The target is a DinB-like domain-containing protein from Paenibacillaceae. Its site combines helical residues (W51, F74, Y139, I140, E143, F144, D146, H147, H150) with loop residues (F71, P72, A122 through G132, Y135).

Target sequence: MVILGEDTIHRYKGFIEWMDTLHDLDDNVWVTPIAEGKATVAEIVSHLQNWDHYLIHTIIPAIKRGEGMVFPDFDSFNKKAYEYARSGIAKNRMLAEFKQTRLQLVELLLTEPDVAAKHVTANGTENCPHTGTPYSLLYIIHEFSDHDNHHKNQISALAAASKAL

Starting binder, an 86-residue minibinder: SYYRREVFTLEDLFAGFRLMKFLRKDLSEEEARRLWARLLEEYEKVENDEELLEAVLRVAKEFGISRKRAEKIFPAFLEFLQYRKQ

Computed backbone of the complex, before any changes:
Amino acid sequence: MVILGEDTIHRYKGFIEWMDTLHDLDDNVWVTPIAEGKATVAEIVSHLQNWDHYLIHTIIPAIKRGEGMVFPDFDSFNKKAYEYARSGIAKNRMLAEFKQTRLQLVELLLTEPDVAAKHVTANGTENCPHTGTPYSLLYIIHEFSDHDNHHKNQISALAAASKAL
Amino acid sequence: SYYRREVFTLEDLFAGFRLMKFLRKDLSEEEARRLWARLLEEYEKVENDEELLEAVLRVAKEFGISRKRAEKIFPAFLEFLQYRKQ
Repeated sequence: MVILGEDTIHRYKGFIEWMDTLHDLDDNVWVTPIAEGKATVAEIVSHLQNWDHYLIHTIIPAIKRGEGMVFPDFDSFNKKAYEYARSGIAKNRMLAEFKQTRLQLVELLLTEPDVAAKHVTANGTENCPHTGTPYSLLYIIHEFSDHDNHHKNQISALAAASKAL
Repeated sequence: SYYRREVFTLEDLFAGFRLMKFLRKDLSEEEARRLWARLLEEYEKVENDEELLEAVLRVAKEFGISRKRAEKIFPAFLEFLQYRKQ
């Protein structure tokens, strides 16, 4: 069972500080796939922002209506964000959009703790079958924060490798 | 790597949503959760896809699931496992 609380939200917010460092990332690295056949750095950032947008505009309102959380197919949803990243939008604009969206979500989580902590279904199921944790938006934020850290490690490794060349 | 096998990832969560939805077509949530746990236990013991299929068929029978249905569970479970390896 996962320990969830205000520290979960603070970790999620804290990711912004690392993301801000990508303003200094080489533009060529920004459009480089993280590995062969995988998303580019730009595509990764876009899909992180797109999931935050989904939480703000779909999940939170559903919980407030007394409904469960419904998540779309992961790969199909991410494909739309990847297309946005390839649309010609500048790196610094994408980073600003990410920060704005993340700060908006964090504000909602901090000011509506009952919504964030409420036990609700996820895709019709009450509890995570692997972790035993009752589903809540705060549980989803915990999982998204681990996902953020995974991508931070991937991008940091790519950036380090590009500097060594 | 070794540490990734100990950590449940977001990709695992979403692949799990798909597997749970598939299992829930015929099972209650509690039954599906018990089946899922049994499949994971058997996965740790097998060395190839043929042994995994046999394990899926055996476990499904314990839950009263027909062979025809269990053969459809196998590719759904395999898809979930492939996300865990990424």

All structures and binding effects here are computed estimates that experiments would have to confirm. Each candidate is built from, and compared with, the incumbent, the best design so far. Mutations always refer to the binder.

Candidate 1 introduces T9S+W36Y, and the result is no shift in predicted binding. In helix 2, Y36 keeps the tryptophan's contact with target P129 and also reaches H130. In helix 1, position 9 gives up its faint contact with target E143, and binder M20 leaves target T125. Gains and losses may cancel, and the starting design stays.

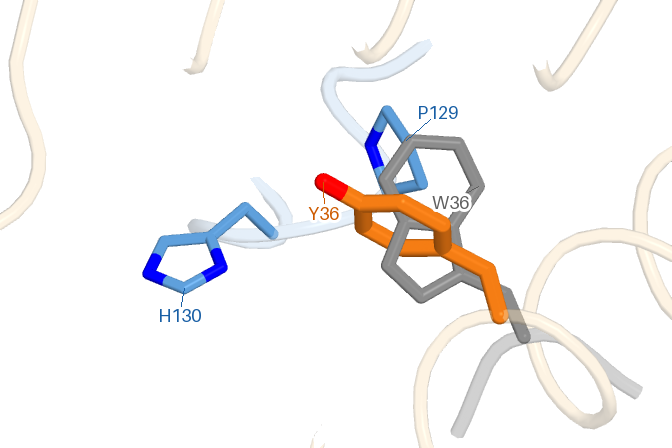
W36Y beside target P129 and H130, with the old side chain gray, the new one orange and target residues blue. Throughout, dashed lines are the polar contacts of just the one model drawn; the text follows the consensus of the predictions, so the two can differ.

Candidate 2, F17M+E29Q+Y83H+R84K, seems to hurt predicted binding badly. No reliable pose emerges. In the incumbent, F17 in helix 1 rests against target F71, A122, N123 and Y135, E29 hydrogen-bonds to the backbone of target E126 and N127, and Y83 bonds to target D75. Losing the ring or the carboxylate could be costly, but the effects cannot be separated.

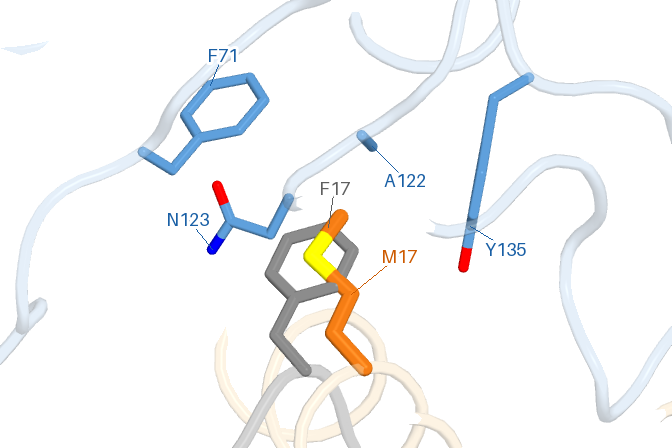
F17M with target F71, A122, N123 and Y135.

Candidate 3, F8T+L13W+R33L+Q86E, is predicted to bind far less tightly than the incumbent. The model cannot place it confidently. Loop residue F8 had covered target C128, H130, T131 and E143, L13 in helix 1 had met Y135 and E143, and R33 had touched P129. Tryptophan may be too bulky for position 13, though it is only one suspect.

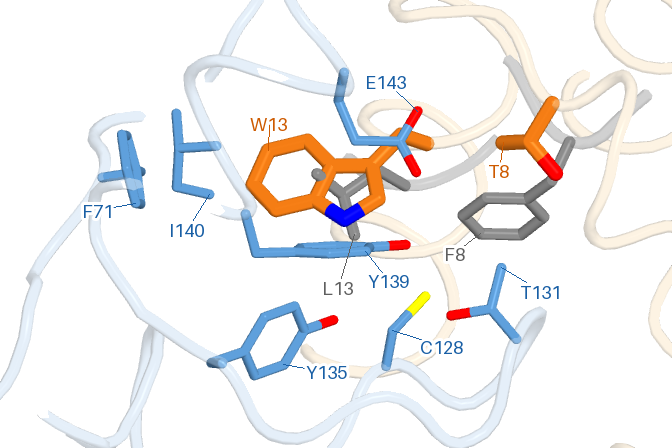
L13W and F8T with target F71, C128, T131, Y135, Y139, I140 and E143.

Candidate 4 introduces F14Y alone, bringing a steep decline in predicted binding. The pose becomes uncertain. F14, in helix 1, nestles among target W51, F71 and F74. Tyrosine adds only a hydroxyl, so this aromatic patch probably lacks either room or a hydrogen-bond partner for it.

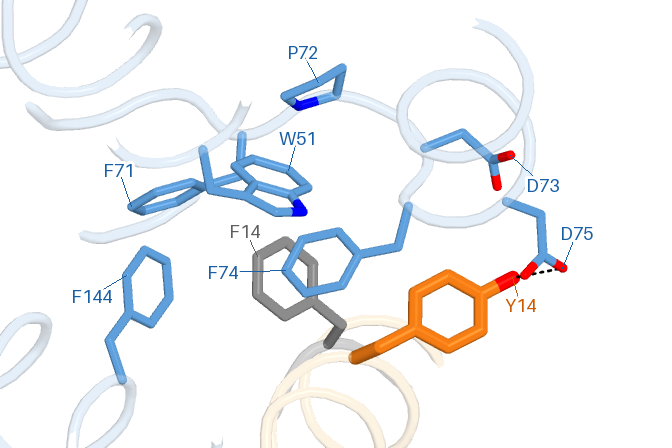
F14Y with target W51, F71 through D75, and F144.

For candidate 5, L13M+F14W+E29G+Y83F, the note reads: seems very harmful to predicted binding. There is no dependable pose. A larger ring now occupies position 14, while E29 and Y83 lose the groups that bonded to the target. Crowding at 14 would agree with candidate 4, but the other mutations may contribute.

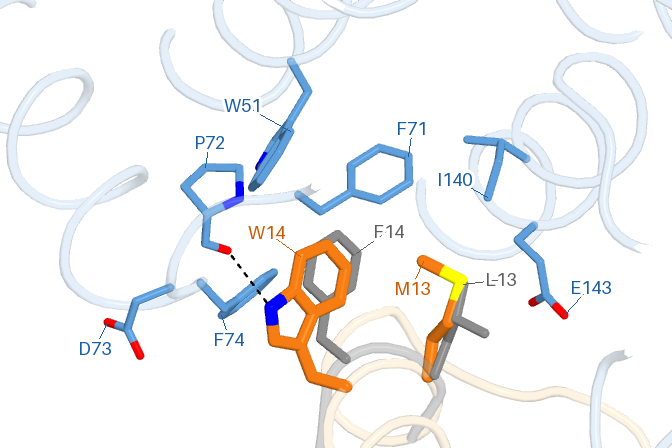
F14W and L13M with target W51, F71 through F74, I140 and E143.

Candidate 6, F8V+L10I+D12S+W36Y, is predicted to bind more tightly than the incumbent. Y36 now hydrogen-bonds to target H130 while packing against it and P129, and binder R84 also settles against H130. In helix 1, I10 keeps the leucine's hydrophobic seat on target F74, F144 and H147, and position 12 remains clear of the target.

V8 gives up all the phenylalanine's contacts, and the binder's R33 and Y83 lose their holds on P129 and D75. A better fit around H130 may outweigh this, although W36Y brought no gain in candidate 1 and no mutation is isolated. All four are carried forward.

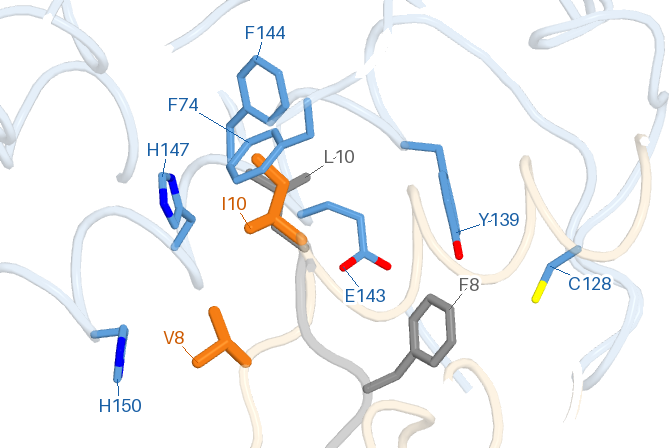
L10I and F8V with target F74, C128, Y139, E143, F144, H147 and H150.

With L13M+L53K, candidate 7 gives a large drop in predicted binding. M13 keeps target E143 but trades Y135 for I140, while binder V8 picks up H130. Position 53, in helix 3, is away from the target, so a lysine there may unsettle the binder's own fold.

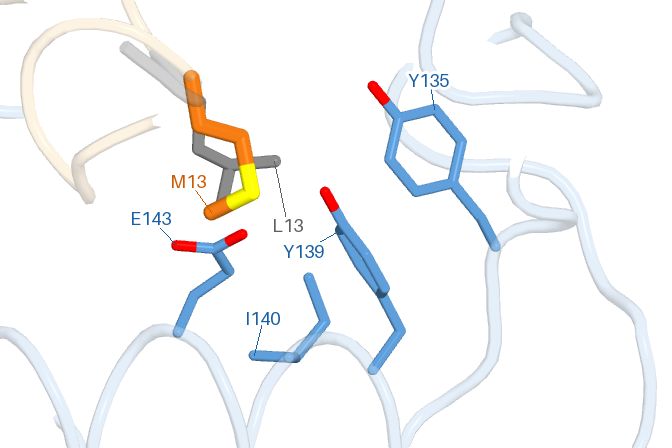
L13M with target Y135, Y139, I140 and E143.

Candidate 8, T9S+L13M, seems to hurt predicted binding. S9 gains a hydrogen bond to target E143, and M13 touches Y139, I140 and E143 but again leaves Y135. The new contacts do not pay off, perhaps because flexible methionine fits this spot less snugly than branched leucine.

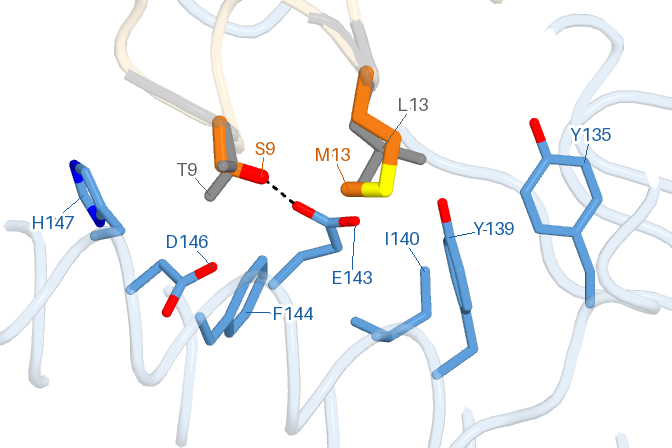
L13M and T9S with target Y135, Y139, I140, E143, F144, D146 and H147.

Candidate 9, V8I+R24K+Y36W+R84E, forms a weaker predicted complex than the incumbent. K24 preserves the arginine's bond to the target G124 backbone, and I8, like valine, has no lasting contact. The visible losses center on target H130: W36 retains only P129, and E84 in helix 4 merely grazes the histidine. Both positions had hydrogen-bonded to H130, which suggests it is a useful anchor.

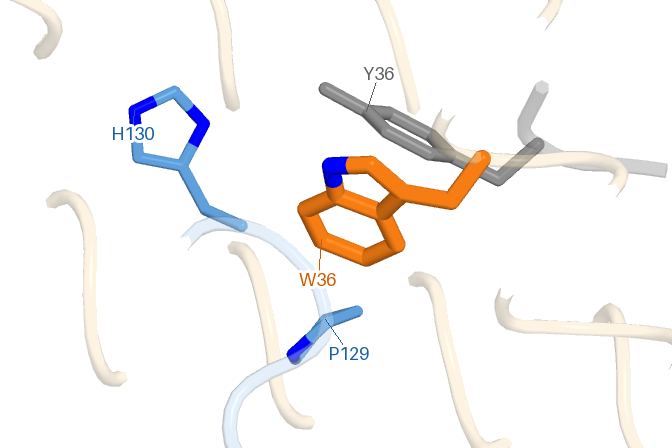
Y36W with target P129 and H130.

Introduce E6Q+Y36M, as candidate 10 does, and predicted binding falls sharply. M36 loses target H130 and only brushes P129, and the salt bridge from binder R18 to target D73 disappears. Loop position 6 is off the interface either way. The likelier cause is position 36, where methionine offers neither a flat ring for the proline nor a hydroxyl for the histidine.

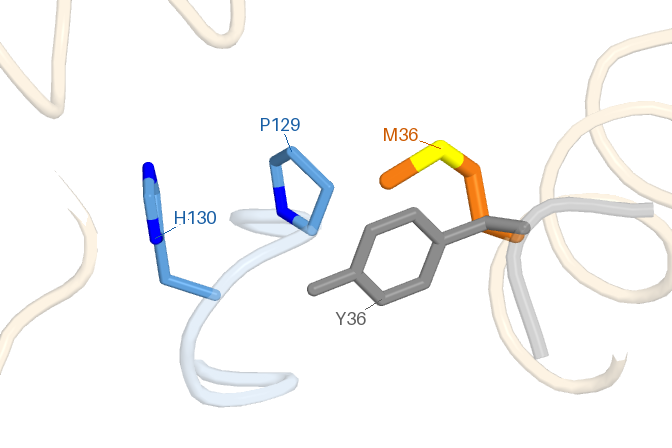
Y36M with target P129 and H130.

The comment on candidate 11, V8A+L13S, is that predicted binding seems to suffer greatly. No convincing pose is found. V8 had no persistent target contact, whereas L13 lay against target Y135 and E143. A small polar serine probably leaves that surface poorly covered.

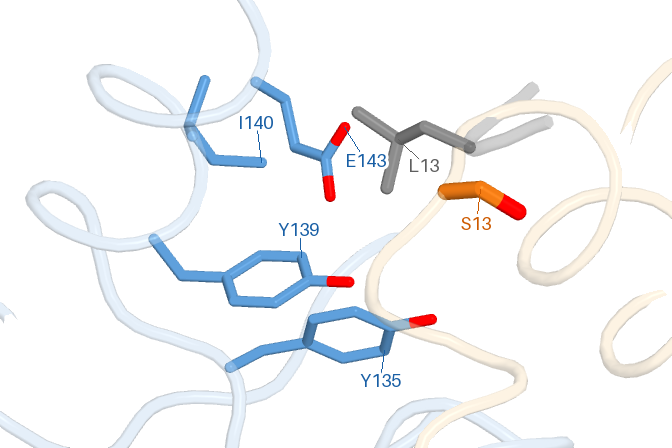
L13S, with the variant laid onto the earlier design's pose, beside target Y135, Y139, I140 and E143.

Candidate 12, L13I+F17L+R18N+K85H, is expected to bind much less tightly than the incumbent. I13 loses target Y135, L17 keeps A122 and Y135 but loses F71 and N123, and N18 cannot maintain the salt bridge to D73. Position 85 stays out of contact. The pose shifts and binder I10 reaches target W51, suggesting that the thinner packing no longer holds helix 1 in place.

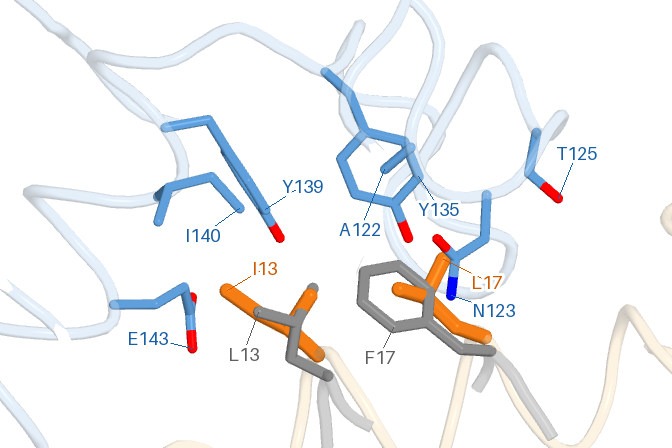
F17L and L13I with target A122, N123, T125, Y135, Y139, I140 and E143.

Candidate 13 introduces L13Y+E29R, with a marked decline in predicted binding. Its placement is unreliable. Tyrosine may crowd the leucine's space beside target Y135 and E143. In helix 2, arginine reverses the charge of E29, whose carboxylate is well suited to accepting hydrogen bonds from the target backbone at E126 and N127. Either change could be responsible.

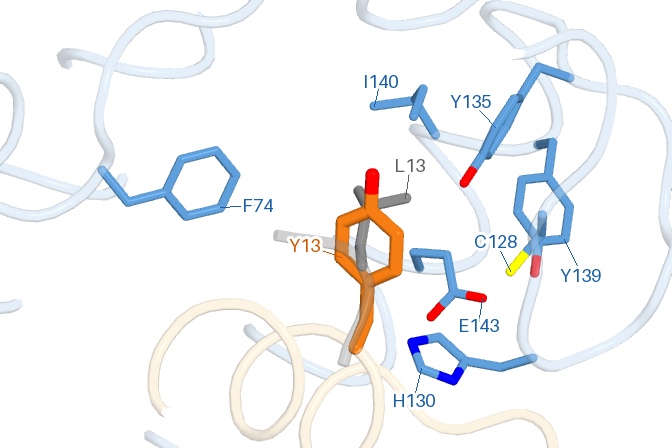
L13Y with target F74, C128, H130, Y135, Y139, I140 and E143.

Candidate 14, E6F+T9I+R24I+L40I, seems strongly detrimental to predicted binding. The model settles on no trustworthy pose. Isoleucine cannot reproduce the side-chain hydrogen bond from R24 to the target G124 backbone, and it puts a nonpolar group at position 9 beside acidic E143. Position 6 had no contact, and L40 only skimmed target H130.

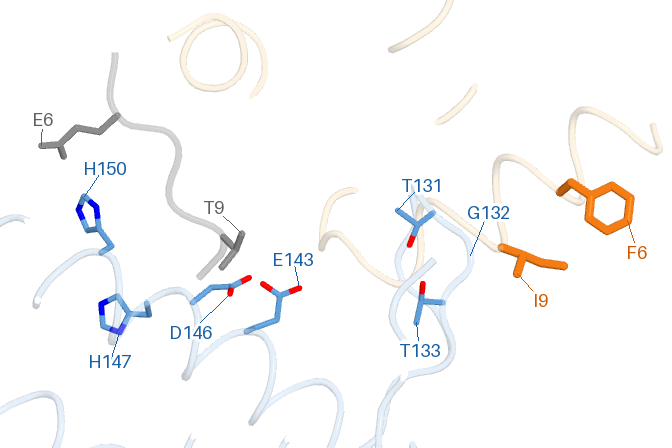
E6F and T9I, with the variant laid onto the earlier design's pose, beside target T131 through T133, E143, D146, H147 and H150.

The modelled complex with candidate 15, E6L+T9R+L13T+R38E, is far weaker than the incumbent's. It too lacks a credible pose. E6 and R38 were not touching the target, which directs suspicion toward helix 1. Threonine may underfill position 13, and arginine may be too long for position 9 despite the opposite charge on target E143.

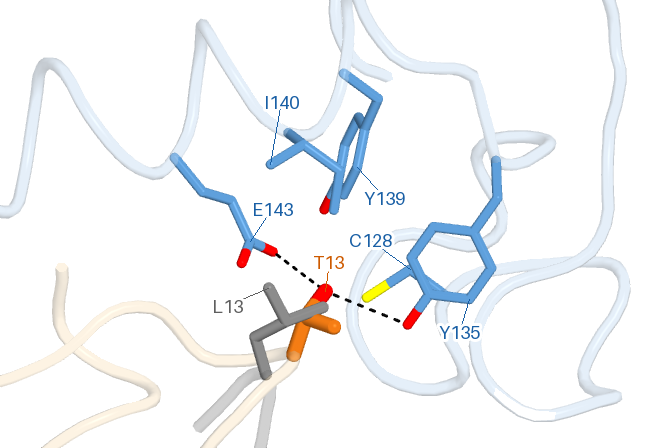
L13T with target C128, Y135, Y139, I140 and E143.

Candidate 16 introduces R5K+L39A, and predicted binding improves. Neither loop position 5 nor position 39 in helix 2 contacts the target, so the effect appears indirect. Binder R84 gains a salt bridge to target E143 and exchanges its earlier H130 hydrogen bond for one involving backbone. Binder R33 regains target P129, while the R18 bridge to D73 is lost. The smaller alanine may let the helices resettle, but neither mutation is tested alone. Both are carried forward.

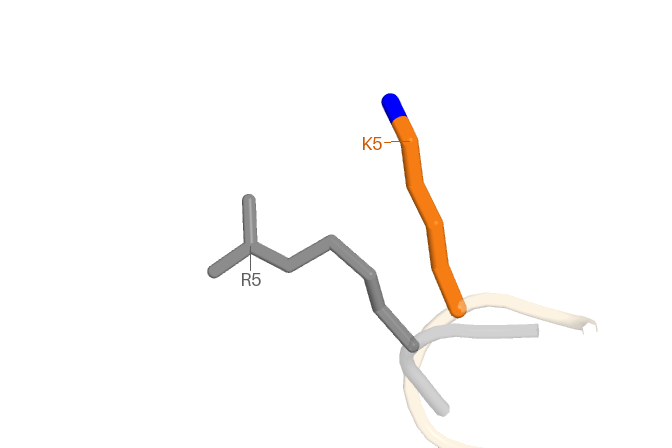
R5K, with no target residue close enough to be drawn.

Candidate 17, T9S alone, seems to help predicted binding. In this incumbent, T9 hydrogen-bonds to target E143 and presses against E143, D146 and H147. Serine sheds that packing and bonds to the E143 backbone. Removing the methyl may relieve crowding while keeping a useful hydroxyl. T9S is carried forward, and its benefit here hints that L13M was the liability in candidate 8, though the background differs.

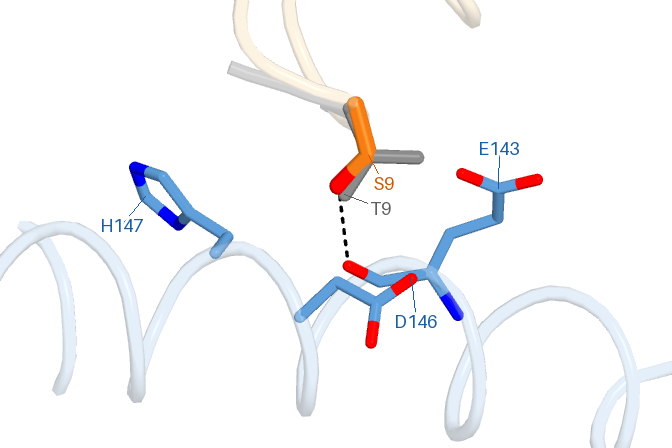
T9S with target E143, D146 and H147.

Candidate 18, I10D+R84M, is predicted to bind less tightly than the incumbent. D10 keeps target F74 and hydrogen-bonds to H147 and H151, but loses F144. M84 still lies against H130, without the arginine's hydrogen bond or its salt bridge to E143. Binder S9 loses its backbone bond, while L13 gains target F144 and Y83 engages E143. The new contacts apparently cannot repay a charge on a hydrophobic patch, the lost salt bridge, or both.

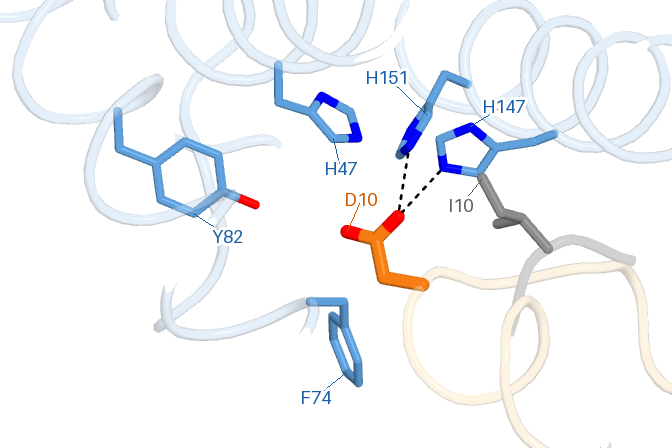
I10D, with the old binder laid onto the new pose, beside target H47, F74, Y82, H147 and H151.

The overall best is candidate 17, which carries R5K+F8V+T9S+L10I+D12S+W36Y+L39A relative to the start. Its predicted binding is far better than the starting design's, and its interface is modelled with confidence.

Final binder: SYYRKEVVSIESLFAGFRLMKFLRKDLSEEEARRLYARALEEYEKVENDEELLEAVLRVAKEFGISRKRAEKIFPAFLEFLQYRKQ

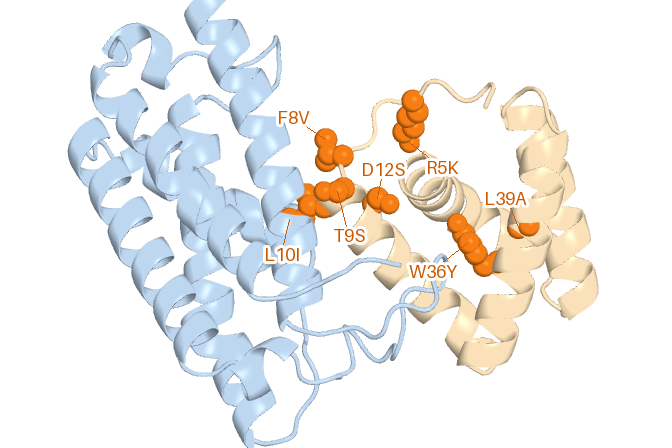
The whole final complex, with the target pale blue, the binder pale orange and side chains that differ from the start as orange spheres.

The predictions favor a binder whose helix 1 presents closely fitted hydrophobic side chains: isoleucine or leucine at 10 against target F74, F144 and H147, phenylalanine at 14 among W51, F71 and F74, and phenylalanine at 17 against F71, A122, N123 and Y135. Leucine is preferred at 13, beside target E143. Every candidate replacing it fares worse, though always with other mutations present. At 9, a small serine suits the E143 backbone, and position 8 does not need a large ring.

Along the target's G124 to H130 loop, the predictions favor packing combined with polar bonds. Binder Y36 covers P129 and bonds to H130, R84 links H130 with E143, and R24 and E29 bond to the loop's backbone. M20, R33, L40 and F80 supply the surrounding packing.

The clearest thing to avoid is a hydroxyl on the ring at 14. Results from combined mutations also argue against resizing 13, shrinking 17, putting a charge at 10, and removing the polar groups at 29, 36 or 84. Extra contacts alone do not assure better predicted binding, and positions away from the target can still matter.